Interviewer: The target is a MerR family transcriptional regulator from Advenella, possibly just one domain of it: MSVQITETIWLNQDEVCSLQHVAAVSGLSEADIMDLVETGVLSPVSEQTDSGMFYSECIVVARKARRLRDDFDLNADAVALVLNLLRRVDALESELQALQPAARRSRQPK

The starting binder is this nanobody: QVQLQESGGGLVQAGGSLRLSCAASGRTDSIYDIGWFRQAPGTEREFVAAINWSSGSAYYADSVKGRFTISIDKAKNTVYLQMNSLKPEDTAVYYCAAEVMLGILPAENYWGQGTQVTVSS

This is the structural model for those sequences.
Amino acid sequence: MSVQITETIWLNQDEVCSLQHVAAVSGLSEADIMDLVETGVLSPVSEQTDSGMFYSECIVVARKARRLRDDFDLNADAVALVLNLLRRVDALESELQALQPAARRSRQPK
Amino acid sequence: QVQLQESGGGLVQAGGSLRLSCAASGRTDSIYDIGWFRQAPGTEREFVAAINWSSGSAYYADSVKGRFTISIDKAKNTVYLQMNSLKPEDTAVYYCAAEVMLGILPAENYWGQGTQVTVSS
């Protein structure tokens, strides 16, 4: 059974959006968004430091950051730590699923 | 589940004011953020304003900041959008939307049916 996490209510259909837009729909300040960039939680579309354009998926992460900060009273470093750990868990779970096909058993050593 | 019912839409002249209401029913204790989106003909749905159900912390799209105020009356399970200094560009169907928590992370979203706001020049 898969969990459907639908956070699309807050996404625009545009693939790319401005710093101002990400901040507005996330309930964060632009400074808060830039703190998330500095900690590596978010990455702008261009690695230029003054670009200010983001993929719309960053809204999902920014909203998670706001919820963690507000619900658990976490400072910026703690929020970044939690979000990075969650991203790592998601990556490891994906790798694990990719390693569990039925074909794995046909390669048993002799 | 959560049901949302909008009201308060109508026709108003530019510069005028209108207050929208969104009555929430059902499992309202599961609501995290609740707010408003709008859609004009031929455009994509866009965010307007939202408020956290428990704390009352509000946030707004840049296009409405300073003109619109969102508020909540928890006793009535109702969210209000006070719209002042209305412009023809504010003409749209306004949808109430709620982000509902299942456990610690949000899992589902609910929408109202929409209420028409028309701002004439």
């Amino acid at each position: 059974m898969s969990v459907q996490i639908t956070e699309t209510i807050w996404l625009n259909q545009d693939e790319v959006c401005s710093l101002q837009h990400v901040a507005a729909v996330s309930g964060l300040s632009e400074a808060d968004i830039m703190d998330l960039v500095e900690t590596g939680v978010l990455s702008p579309v261009s690695e230029q430091t003054d670009s200010g354009m983001f993929y719309s998926e960053c809204i999902v992460v920014a909203r998670k950051a706001r919820r963690l900060r507000d619900d658990f009273d976490l400072n910026a470093d703690a929020v970044a730590l939690v979000l990075n750990l969650l991203r790592r868990v998601d990556a490891l779970e994906s790798e694990l699923q990719a390693l569990q096909p039925a074909a794995r058993r046909s390669r048993q050593p002799k | 589940q959560v049901q949302l019912q909008e009201s308060g839409g109508g026709l108003v002249q530019a510069g005028g004011s209108l207050r929208l209401s969104c009555a929430a029913s059902g499992r309202t204790d599961s609501i995290y953020d609740i707010g408003w989106f709008r859609q004009a003909p031929g455009t994509e749905r866009e965010f307007v304003a939202a408020i956290n159900w428990s704390s009352g912390s509000a946030y707004y799209a840049d296009s409405v900041k300073g003109r619109f105020t969102i508020s909540i009356d928890k006793a009535k399970n109702t969210v209000y959008l006070q719209m002042n200094s209305l412009k023809p560009e504010d003409t749209a169907v306004y949808y109430c939307a709620a982000e509902v928590m299942l456990g610690i992370l949000p899992a589902e979203n609910y929408w109202g049916q929409g209420t028409q706001v028309t701002v004439s020049s």

Numbering runs sequentially along each chain, not by an antibody scheme. How does the binder sit?

Designer: Every structure and outcome here is a computed prediction, not a measurement. Binder F37, F47, A50, A97, N109 and W111 gather around target I9 and W10. Binder D33 forms salt bridges with target R63 and R66, and binder E99 with target R63 and R67. Binder Y59 hydrogen-bonds to target R63 and R66, and binder Y32 to target D71. This is our first template, the best design so far, on which each round builds and against which it is judged.

Interviewer: Does D33K render the binder less effective at binding the target?

Designer: Yes, far less effective in the prediction, so the template stays. This CDR1 aspartate rests on target W10 and pairs with R63 and R66. With lysine, no reliable pose emerges, probably because a positive charge now faces the arginines.

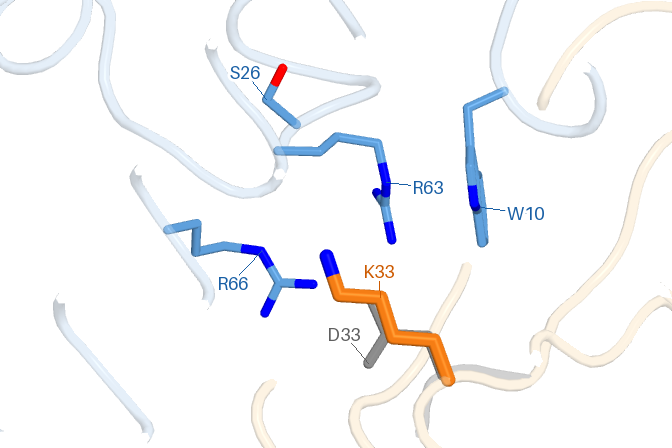
D33K is overlaid on the template's pose, with the old side chain gray, the new one orange and target W10, S26, R63 and R66 blue. The close-ups each come from a single predicted structure, whose polar contacts are dashed; the text goes by what most predictions agree on, which may be fewer bonds.

Interviewer: Would D33E/Y59P/I104F/N109D hurt the binder's grip?

Designer: Yes, predicted binding weakens greatly, and the edits are dropped. No dependable pose remains to inspect. Glutamate keeps the charge of binder D33 but reaches farther, proline cannot make binder Y59's hydrogen bonds, and the other edits alter residues touching target F72 and I9. Their effects cannot be separated.

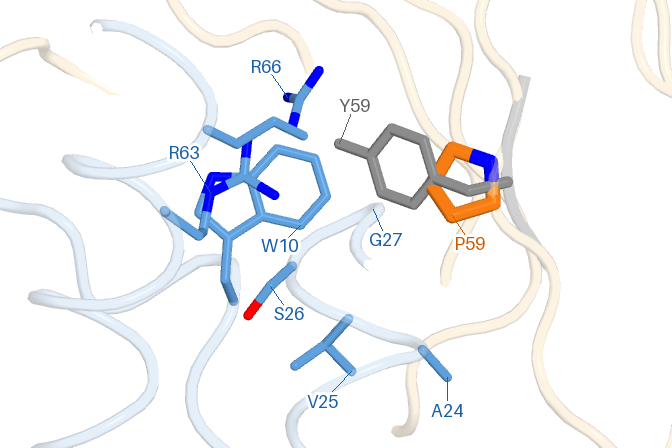
Y59P is overlaid on the template's pose beside target W10, V25, G27, R63 and R66.

Interviewer: Does A50P enhance binding?

Designer: No, it reduces predicted binding and is not kept. This CDR2 alanine lies against target W10, while the variant cannot be placed with confidence. Proline may distort the strand that supports the contact.

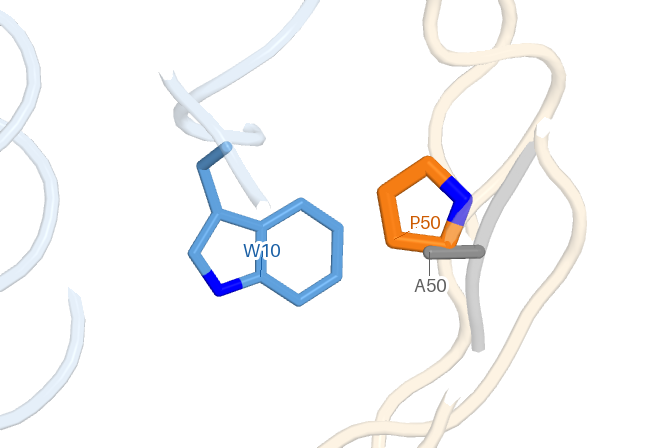
A50P is overlaid on the template's pose beside target W10.

Interviewer: Might S57Y be expected to bind more poorly?

Designer: No, it is predicted to bind better. In CDR2, serine makes no lasting contact, whereas tyrosine hydrogen-bonds to the backbone of target G27, presumably thanks to its longer reach. Binder P106 loses its contact with target R67, but the S57Y design becomes the template.

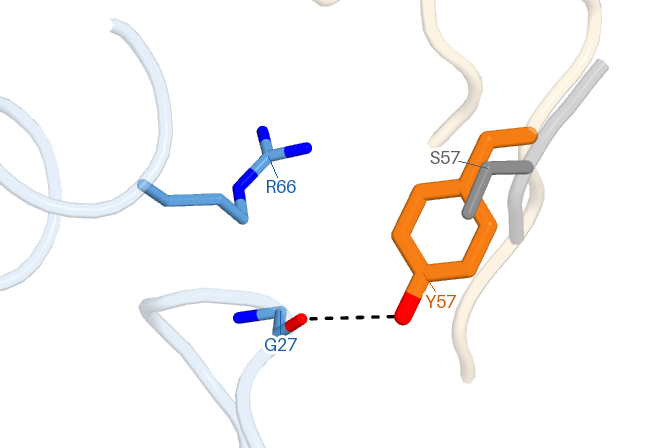
S57Y is shown with target G27 and R66.

Interviewer: Should E99Y be considered a gain-of-binding variant?

Designer: No, the computed loss is large, so E99 stays in CDR3. Tyrosine touches target T6, E7, W10 and R63 and hydrogen-bonds to E7, but gives up the salt bridges to R63 and R67. The pose shifts, separating binder Y32 from target D71 and breaking binder D33's bridge to target R66. Added packing seems a poor substitute for charge pairing.

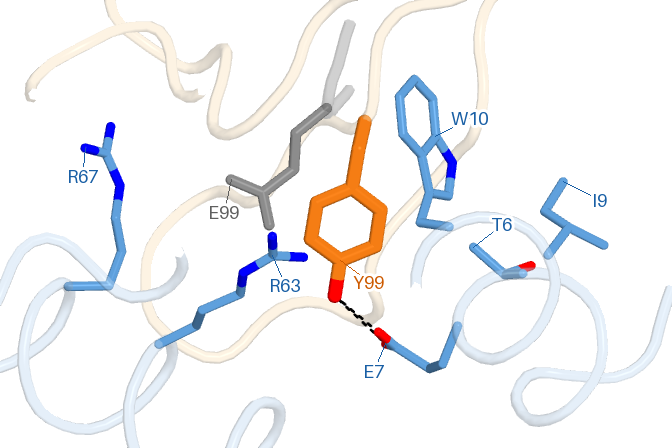
E99Y is shown with target T6, E7, W10, R63 and R67.

Interviewer: Tell me what D33S/Y110T does to affinity.

Designer: It lowers predicted affinity sharply, and the template stands. The variant has no trustworthy pose. Serine cannot replace binder D33's salt bridges, a plausible cause, although binder Y110, with no steady target contact, could matter to CDR3's shape.

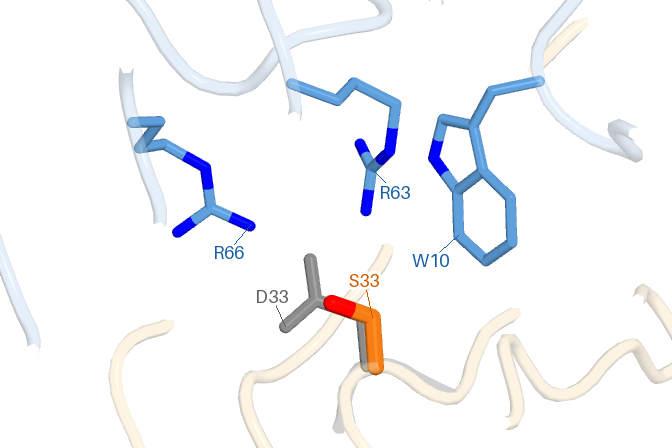
D33S is overlaid on the template's pose beside target W10, R63 and R66.

Interviewer: Does A98P/L105Y make the binder less effective?

Designer: Yes, much less effective as modelled, so the pair is set aside. In the template, binder L105 sits against target K64, L68 and L86, with a backbone hydrogen bond to R67, while binder A98 has no stable contact. The variant's placement is uncertain. Proline might bend the base of CDR3, or tyrosine might fit poorly; this round cannot say which.

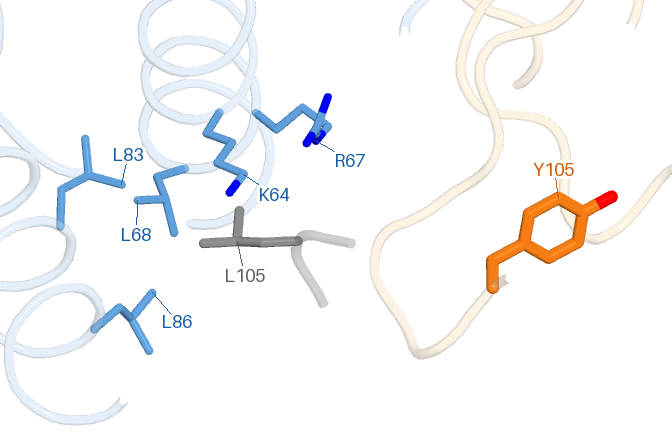
L105Y is overlaid on the template's pose beside target K64, R67, L68 and L86.

Interviewer: Would Y59K loosen the binder's hold?

Designer: Yes, a far weaker hold is predicted, and Y59 stays. This CDR2 tyrosine lies on target G27 and hydrogen-bonds to R63 and R66. Lysine yields no convincing pose, likely because it removes the ring and hydroxyl and brings positive charge near those arginines.

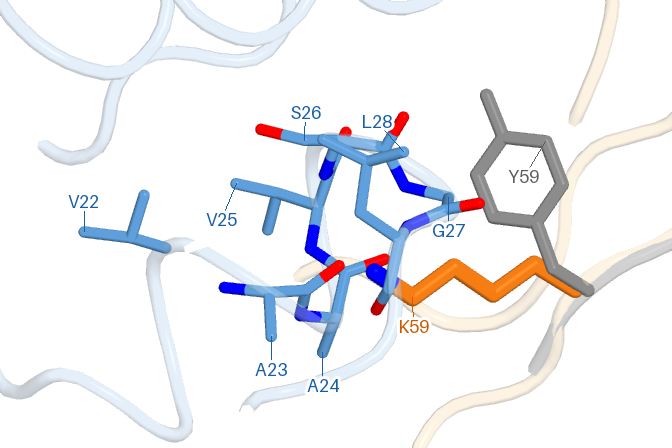
Y59K is overlaid on the template's pose beside target V22 through L28.

Interviewer: Does D33S/Y57W/A97T/A107P improve binding?

Designer: No, computed binding falls steeply, and none is kept. There is no reliable pose. The edits remove the charge facing target R63 and R66 and the tyrosine reaching G27, and change alanines that touch target I9 or graze E7 and R67. D33S is again a suspect, but is not isolated.

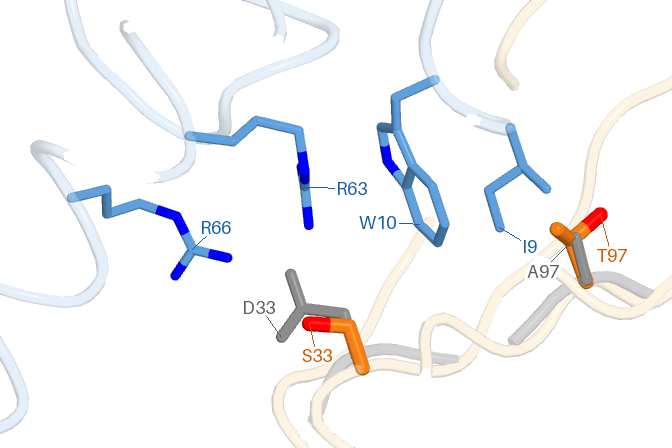
D33S and A97T are overlaid on the template's pose beside target I9, W10, R63 and R66.

Interviewer: Might I104L/P106D bind more poorly?

Designer: No, better binding is expected, and this becomes the template. In CDR3, leucine gives up isoleucine's contact with target F72. Aspartate, replacing a proline with no steady contact, forms a salt bridge to target K64, despite the like charge of target E7 nearby. Binder A107 also gains packing and a backbone hydrogen bond with that glutamate. The bridge may explain the gain, though the edits come together.

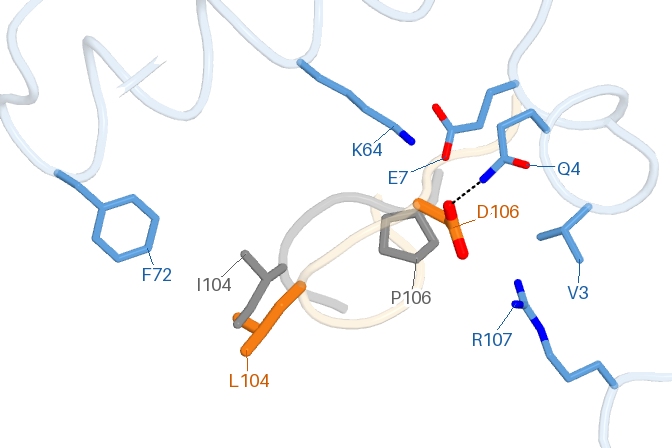
I104L/P106D is shown with target E7, K64 and F72.

Interviewer: Does Y32H/Y59G/E99Y/E108K count as a gain of binding?

Designer: No, it is a large predicted loss, leaving the template unchanged. The original residues engage target D71, G27, R63, R67 and T6, and the variant finds no clear pose. Losing several polar contacts while becoming more positive probably suits this arginine-rich surface badly.

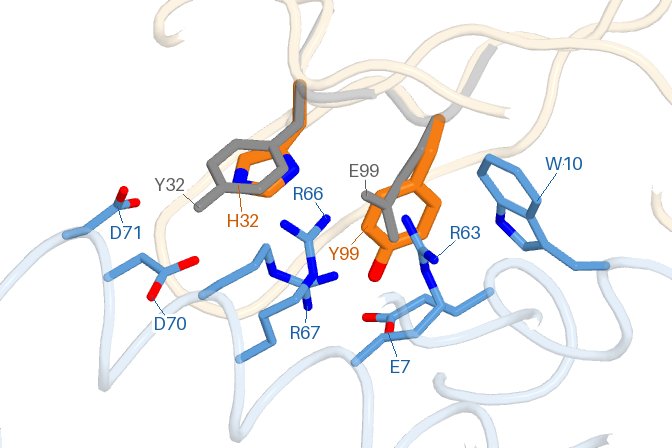
E99Y and Y32H are overlaid on the template's pose beside target W10, R63, R67 and D71.

Interviewer: What does M101K/D106S do to affinity?

Designer: It greatly lowers modelled affinity, so both are discarded. In CDR3, lysine trades methionine's packing on target R67 for a salt bridge to D71, while serine loses the bridge to target K64. The pose shifts, and binder Y57 and A107 lose their hydrogen bonds to target G27 and E7. The new bridge apparently cannot compensate.

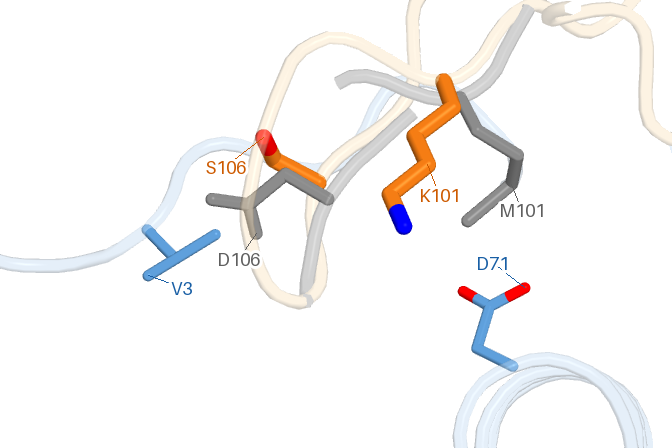
M101K/D106S is shown with target V3 and D71, with the old binder overlaid on the new pose.

Interviewer: Does the reversion Y57S render the binder less effective?

Designer: Yes, it is predicted to be less effective, so tyrosine remains. Serine loses the hydrogen bond to target G27, and binder D33, A50 and E99 stop touching target W10. This suggests the tyrosine also helps seat the surrounding interface.

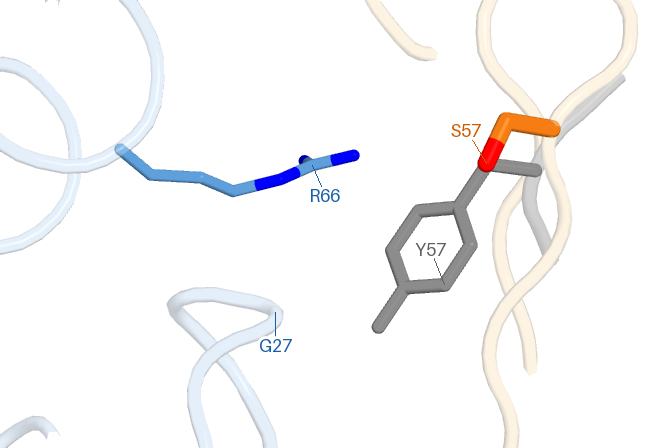
Y57S is shown with target G27 and R66.

Interviewer: Would E99R hurt the grip?

Designer: Yes, the computed grip is far weaker, and the edit is rejected. Glutamate rests on target W10 and bridges R63 and R67; arginine gives no credible pose. Repulsion is likely, and since neutral tyrosine also fares badly, the negative charge itself seems important.

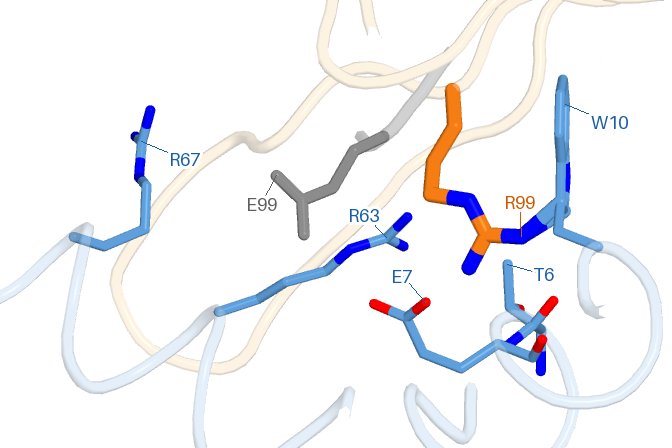
E99R is shown with target W10, R63 and R67.

Interviewer: Does G35L/M101I/L105Y/N109S enhance binding?

Designer: Yes, it enhances predicted binding and becomes the template. In CDR1, L35 reaches target W10, where glycine makes no contact. Binder Y105 exchanges leucine's contact with target L86 for packing on K64, R67, L68, D71 and F72, with a hydrogen bond to D71 and a backbone one to R67. Binder I101 still touches target R67, while binder S109 loses asparagine's hydrogen bond to target W10.

Elsewhere, binder L104 engages target K64 and L86, and binder D62 meets target Q20, though binder D33 and A50 leave target W10 and binder F47 leaves target A24. Fuller packing may be responsible, but no single edit earns the credit. Since Y105 is tolerated here, A98P looks the likelier problem in the earlier pair.

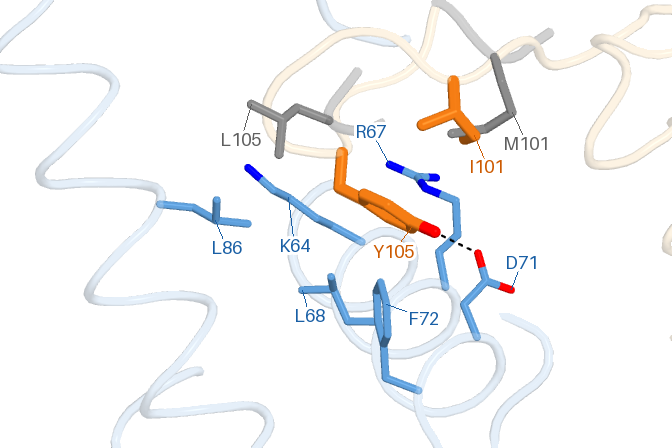
L105Y and M101I are shown with target K64, R67, L68, D71, F72 and L86.

Interviewer: Might Y32F/Y57F/Y59V/D106P be expected to bind more poorly?

Designer: Yes, far poorer binding is expected, and the template holds. No pose is secure. The edits strip the hydroxyls from tyrosines bonded to target D71, G27, R63 and R66, and remove the bridge to K64. Hydrophobic replacements seem insufficient, at least in combination.

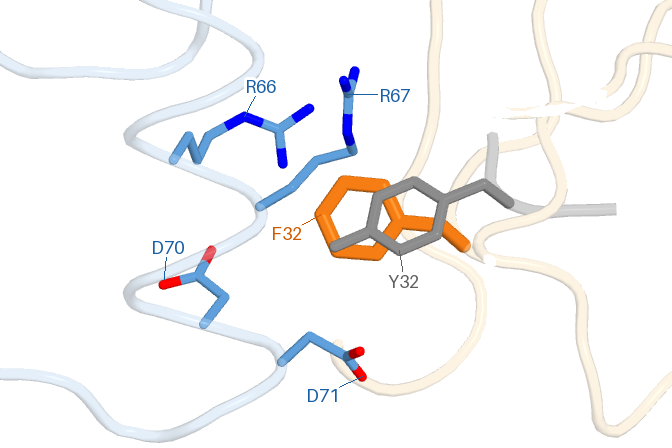
Y32F is shown with target R66, R67, D70 and D71.

Interviewer: Should Y32E/L35F/Y57W/L102K be considered a gain of binding?

Designer: No, it loses heavily in the prediction and is not adopted. The binder takes a different pose. Its E32 bridges target R63 and R66 in place of tyrosine's contacts with R67 and D71. Binder F35 touches target I5 and I9 instead of W10, and binder W57 meets target H21, A24 and V25 instead of G27. Binder position 102 remains without a steady partner. These contacts look reasonable individually, but apparently belong to a less favorable arrangement.

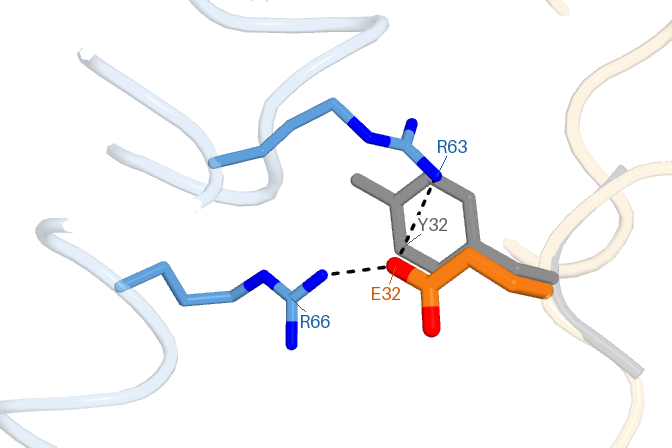
Y32E is shown with target R63 and R66, with the old binder overlaid on the new pose.

Interviewer: Which design comes out best overall?

Designer: The one carrying G35L/S57Y/M101I/I104L/L105Y/P106D/N109S. It is predicted to bind far better than the start, with a confidently modelled interface: QVQLQESGGGLVQAGGSLRLSCAASGRTDSIYDILWFRQAPGTEREFVAAINWSSGYAYYADSVKGRFTISIDKAKNTVYLQMNSLKPEDTAVYYCAAEVILGLYDAESYWGQGTQVTVSS

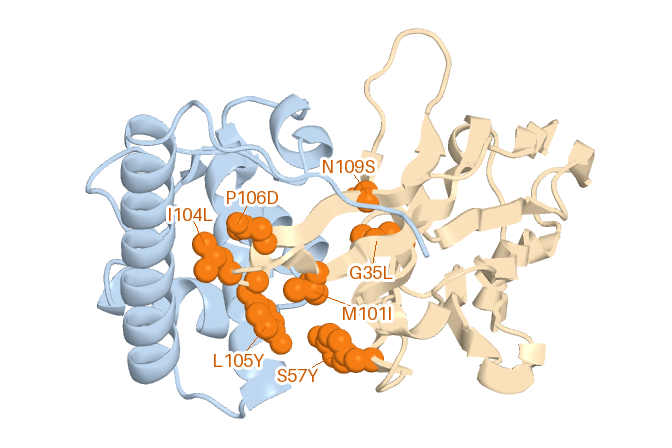
The final complex has the target in pale blue and the binder in pale orange, with side chains that differ from the start as orange spheres.

Interviewer: What does this target want from a binder?

Designer: The predictions favor acidic side chains facing its basic helix: binder D33 against target R63 and R66, binder E99 against target R63 and R67, and binder D106 against target K64. They also favor tyrosines that can hydrogen-bond, with binder Y32 and Y105 reaching target D71, binder Y57 the backbone of target G27, and binder Y59 the target arginines R63 and R66.

Hydrophobic packing completes the fit. Binder L35, F37, F47 and W111 cover the patch at target I9 and W10, while binder L104 lies against target L86 and V89. Single edits support binder D33, Y57, Y59 and E99 most directly; the other preferences rest on combined edits or modelled contacts.

The predictions argue against positive charge at binder positions 33, 59 and 99, proline at 50, and stripping several tyrosine hydroxyls at once. They also disfavor new contacts that come at the cost of the established salt bridges and pose.